# A minibinder against a MarR-type helix-turn-helix protein

The surface covered by this binder lay mostly along one helix of a bacterial HTH MarR-type domain-containing protein. A tryptophan and several smaller uncharged side chains ran down that helix, with charged residues toward either end.

Target sequence: MQSPTGVGFLLSQMGVFVSDGFAERVAALGLTPPQVGVLRLISQTPGLSQQALADRLGILPSRMVGLVDDLEARGLVERSRNPQDRRLYALHPTERGWETLASVSVIAVEFEREVCAPLSEREAGVLTDLLRRLADGHELPVGVHLGYRHLTEGDAG

Starting binder, 85 residues: MNIKRLKKIVKEILDIIKDEVKRKGNEEEPEDEGDEEIEEMVKAIDEFMKNVDEFEKNPGDDKVRKKILKALKKLHKLFAKLFIF

The binder met this surface with its first and third helices. All structures and effects described here came from prediction rather than measurement and may not reflect real binding.

## Leu69Val

Relative to the starting design, Leu69Val reduced predicted binding. Leu69, in the binder's third helix, had rested against the target's Glu95 and Trp98, and the variant could not be placed reliably. Valine is shorter and less suited to helices, so it may have supported this contact poorly.

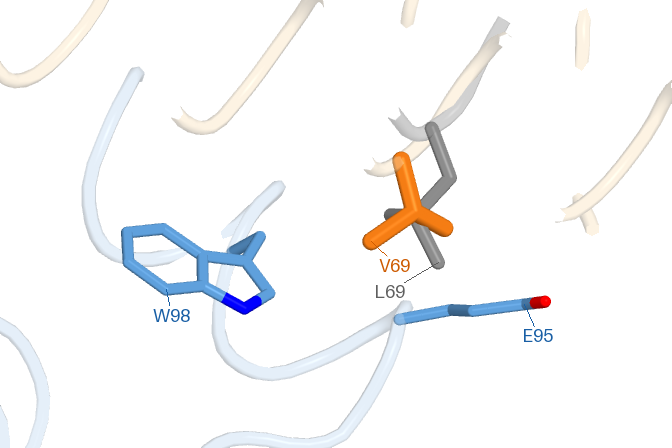
Leu69Val beside the target's Glu95 and Trp98, with the old side chain gray, the new one orange and target residues blue. In every panel, a dashed line is a polar contact in that particular model; the discussion ignores those that don't recur across predictions.

## Arg5Tyr

With Arg5Tyr, predicted binding stayed put. This first-helix position exchanged a salt bridge with the target's Glu99 for a hydrogen bond to Ser103. Elsewhere, the binder's Arg23 lost its salt bridge with Glu121. Neither bridge appeared essential, and the starting design was kept.

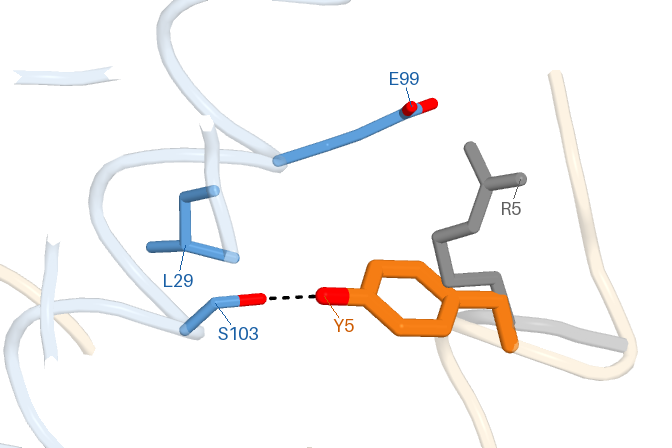
Arg5Tyr with the target's Leu29, Glu99 and Ser103.

## Glu12Ile + Lys73Pro + Phe79Tyr

Modelled binding was greatly diminished by Glu12Ile + Lys73Pro + Phe79Tyr. The original residues had touched the target's Val106, Trp98, and Ser105 and Val109, respectively. No dependable pose remained. Proline breaks helical hydrogen bonding, making Lys73Pro a plausible cause, although it was not isolated.

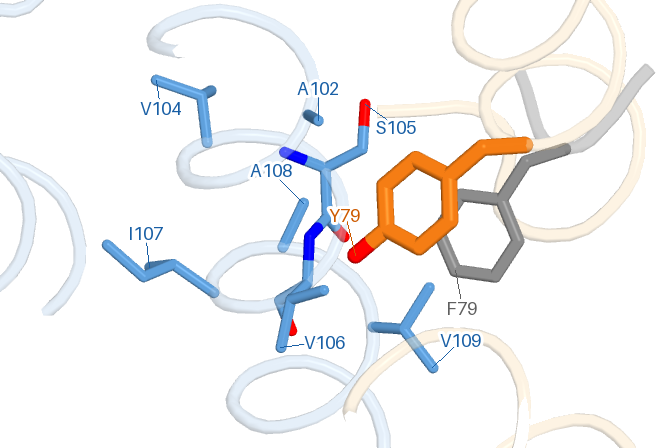
Phe79Tyr, laid onto the earlier design's pose, near the target's Ser105, Val106 and Val109.

## Glu27Lys

After Glu27Lys, the binder showed parity in predicted affinity with the best design so far. Glu27, in a binder loop, had sat near the target's similarly charged Glu121. Lysine removed that potential repulsion but found no lasting partner, and it was not retained.

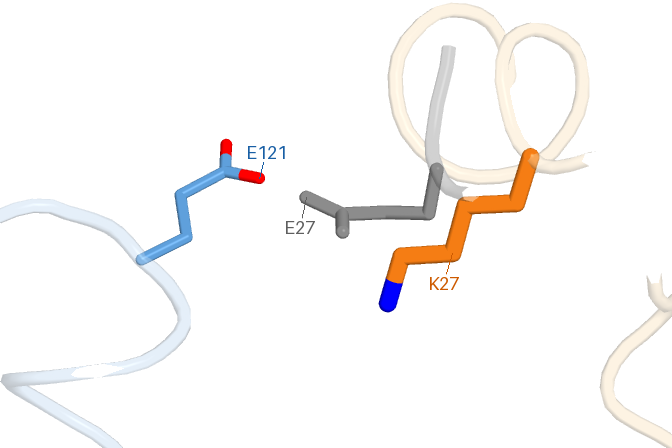
Glu27Lys with the target's Glu121.

## Glu20Met + Glu27Ala + Leu69Val

In silico, the affinity of the Glu20Met + Glu27Ala + Leu69Val variant declined, and its placement was uncertain. Glu20, in the first helix, had only grazed the target's Arg113, while Glu27 had lain near Glu121. Leu69Val had been unfavorable alone, and removing these glutamates did not rescue it.

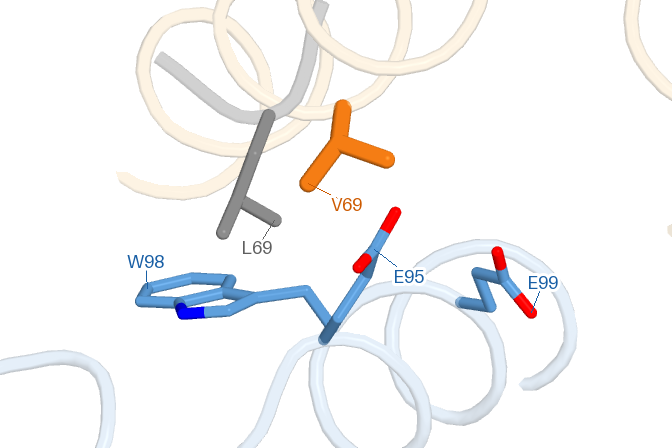
Leu69Val with the target's Glu95, Trp98 and Glu99.

## Leu72Gln

What Leu72Gln did to predicted binding was to reduce it sharply, leaving no credible pose. Leu72, in the third helix, had lain against the target's Trp98 and Glu99. Glutamine's amide needs hydrogen-bond partners when buried, so this position probably depended on a nonpolar side chain.

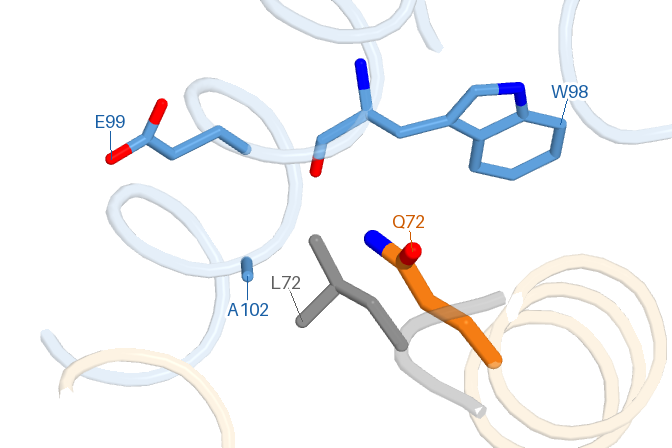
Leu72Gln with the target's Trp98, Glu99 and Ala102.

## Arg5His

When Arg5His was made, computed binding held level, and the mutation was set aside. Histidine gave up the salt bridge to the target's Glu99 and merely brushed Ser103. Like tyrosine, it suggested that binder position 5 contributed little.

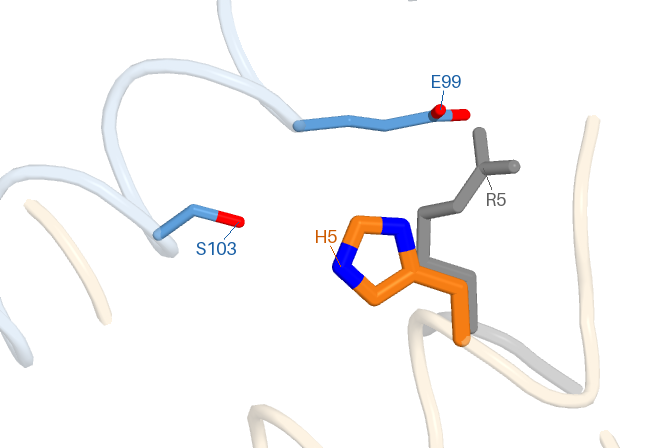
Arg5His with the target's Glu99 and Ser103.

## Ile16Lys + Leu69Lys + Lys73Tyr

Ile16Lys + Leu69Lys + Lys73Tyr diminished predicted binding and left the pose unresolved. Ile16, in the first helix, had covered the target's Val106 and Val109, while Leu69 and Lys73 had both met Trp98. Putting charges at two nonpolar contacts may have been costly, but the individual effects could not be separated.

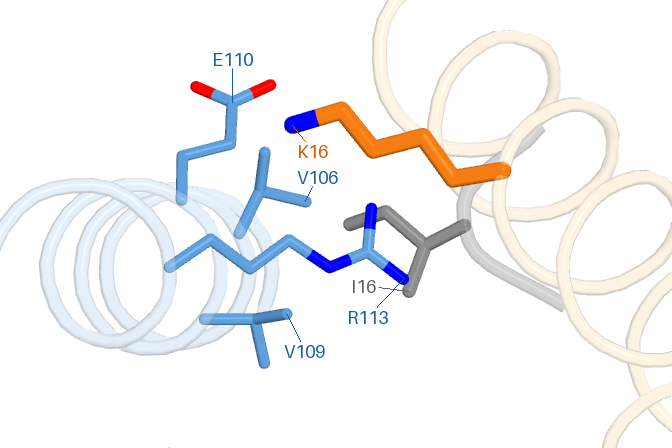
Ile16Lys, laid onto the earlier design's pose, near the target's Val106, Val109, Glu110 and Arg113.

## Phe85Gln

After Phe85Gln, the binder showed a gain in predicted affinity. Neither side chain at this C-terminal position held a persistent contact with the target, so the contacts did not explain the result. This variant became the best design so far, and Gln85 was carried forward.

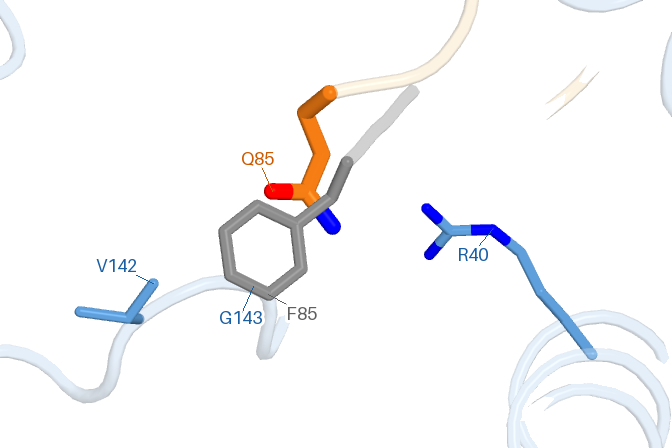
Phe85Gln with the target's Arg40, Val142 and Gly143.

## Met1Glu + Arg23Glu + His76Arg

The computed affinity of Met1Glu + Arg23Glu + His76Arg fell far below that of the best design so far, with no trustworthy pose. Met1 had skimmed the target's Glu95 and Glu99, and Arg23 had paired with Glu121, so both new glutamates risked repulsion. His76, in the third helix, had touched Leu101 and Ala102 and hydrogen-bonded to Ser105, a site perhaps too tight for arginine. Any of these could have contributed.

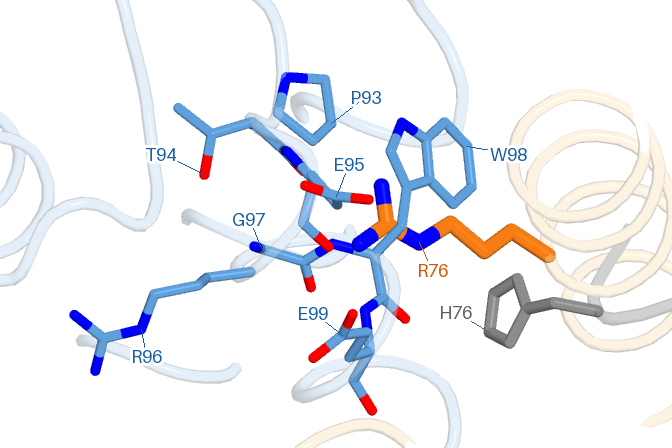
His76Arg, laid onto the earlier design's pose, near the target's Glu95, Trp98 and Glu99.

## Ile9Leu + Leu69Ile + Phe79Pro

The effect of Ile9Leu + Leu69Ile + Phe79Pro on predicted binding was a large reduction, and the variant could not be positioned with confidence. Ile9, in the first helix, had contacted the target's Ala102. Leu69 had met Glu95 and Trp98, and Phe79 had met Ser105 and Val109. Proline may have distorted the third helix, though isoleucine also shares valine's branching near the backbone.

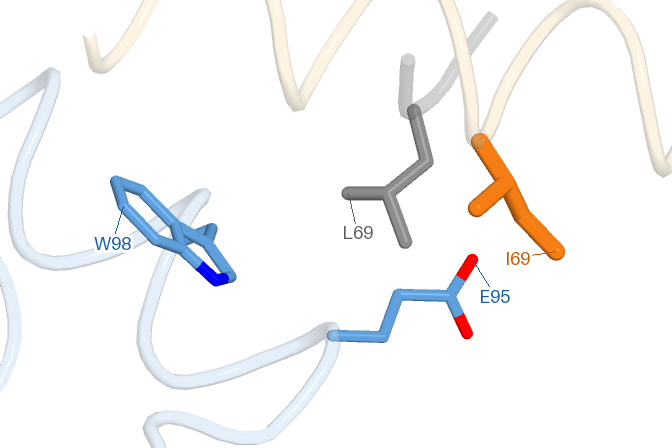
Leu69Ile, laid onto the earlier design's pose, beside the target's Glu95 and Trp98.

## His76Val

With His76Val, predicted binding went up. Valine lost the hydrogen bond to the target's Ser105 but kept Leu101 and Ala102 and added Trp98, which the binder's Lys77 now also touched. A compact nonpolar group apparently suited this hydrophobic patch better than a polar ring. Val76 joined Gln85 in the best design so far.

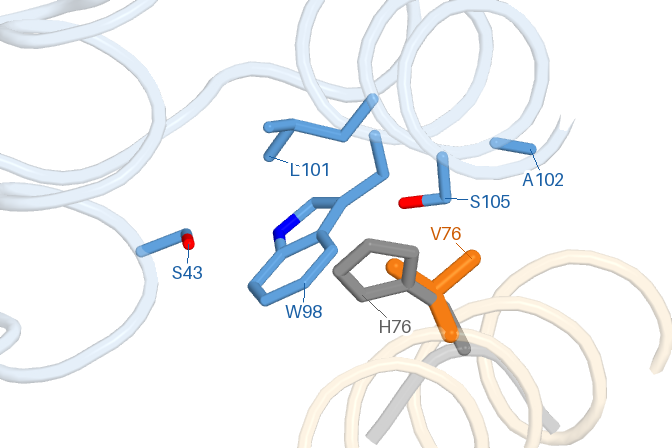
His76Val with the target's Trp98, Leu101, Ala102 and Ser105.

## Ile9Leu + Glu12Lys + Phe79Met

Modelled binding was enhanced by Ile9Leu + Glu12Lys + Phe79Met. Leu9 reached beyond the target's Ala102 to Ser103 and Val106. Lys12 still lay against Val106 but removed a negative charge from beside Glu110, and Met79 preserved the contacts with Ser105 and Val109.

Broader packing and reduced repulsion were both plausible reasons, but no single mutation could be credited. Ile9Leu had also appeared in an unfavorable combination, which illustrated how little a group reveals about each member. All three mutations were carried forward.

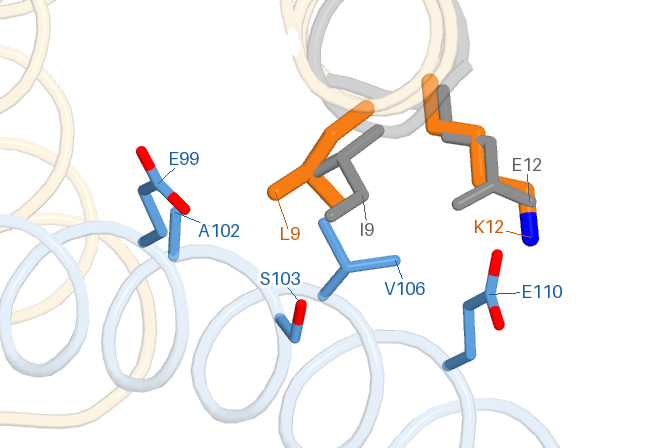
Ile9Leu and Glu12Lys with the target's Ala102, Ser103, Val106 and Glu110.

## Ile16Met

After Ile16Met, predicted affinity matched that of the best design so far. Methionine still covered the target's Val106 and Val109 and also lay against Glu110 and Arg113, but the backbone hydrogen bond to Arg113 was gone. The binder's Lys12 gained a salt bridge with Glu110. These changes may have offset one another, and Ile16 stayed.

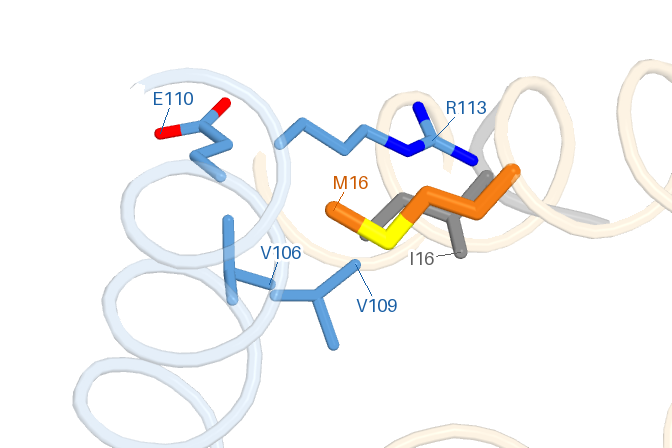
Ile16Met with the target's Val106, Val109, Glu110 and Arg113.

## Phe83Trp

In silico, the Phe83Trp variant's affinity was on par with the best design so far. Either ring, late in the third helix, rested on the target's Val109, and the binder's Met79 now reached Val106 too. The extra bulk brought no evident advantage, so Phe83 was kept.

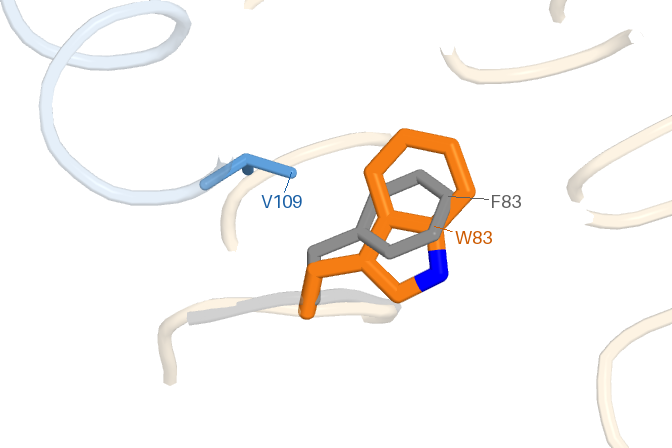
Phe83Trp with the target's Val109.

## The resulting design

The best design overall carried Ile9Leu + Glu12Lys + His76Val + Phe79Met + Phe85Gln. It was predicted to bind far better than the starting design, with a confidently modelled interface.

Final sequence: MNIKRLKKLVKKILDIIKDEVKRKGNEEEPEDEGDEEIEEMVKAIDEFMKNVDEFEKNPGDDKVRKKILKALKKLVKLMAKLFIQ

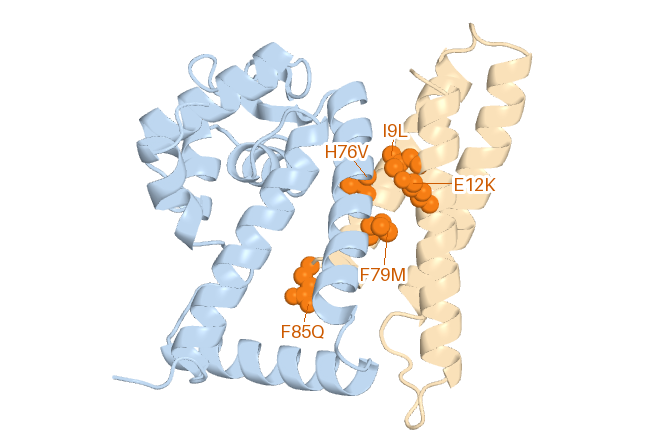
The final complex, with the target pale blue, the binder pale orange and the side chains that differ from the start as orange spheres.

## What this target wants from a binder

The predictions favored nonpolar cover along the target helix from Trp98 to Val109. Around Trp98 and Ala102, the binder did best with leucines at 69 and 72 and a compact valine at 76. Leu9, Ile13, Ile16, Met79 and Phe83 covered the stretch around Val106 and Val109, where methionine at 16 or tryptophan at 83 served about equally well.

Complementary charges bordered this core, with the binder's Arg65, Asp19 and Glu28 pairing with the target's Glu95, Arg113 and Arg122, though none was tested. Lysine at 12 was favored as part of a group, and glutamine at 85 for unclear reasons. Positions 5 and 27 tolerated change without benefit.

The predictions argued most directly against shortening Leu69 or making position 72 polar. Less certainly, since the evidence came from combinations, they disfavored proline in the third helix, charges at positions 16, 69 and 76, and new acidic residues facing the target's glutamates.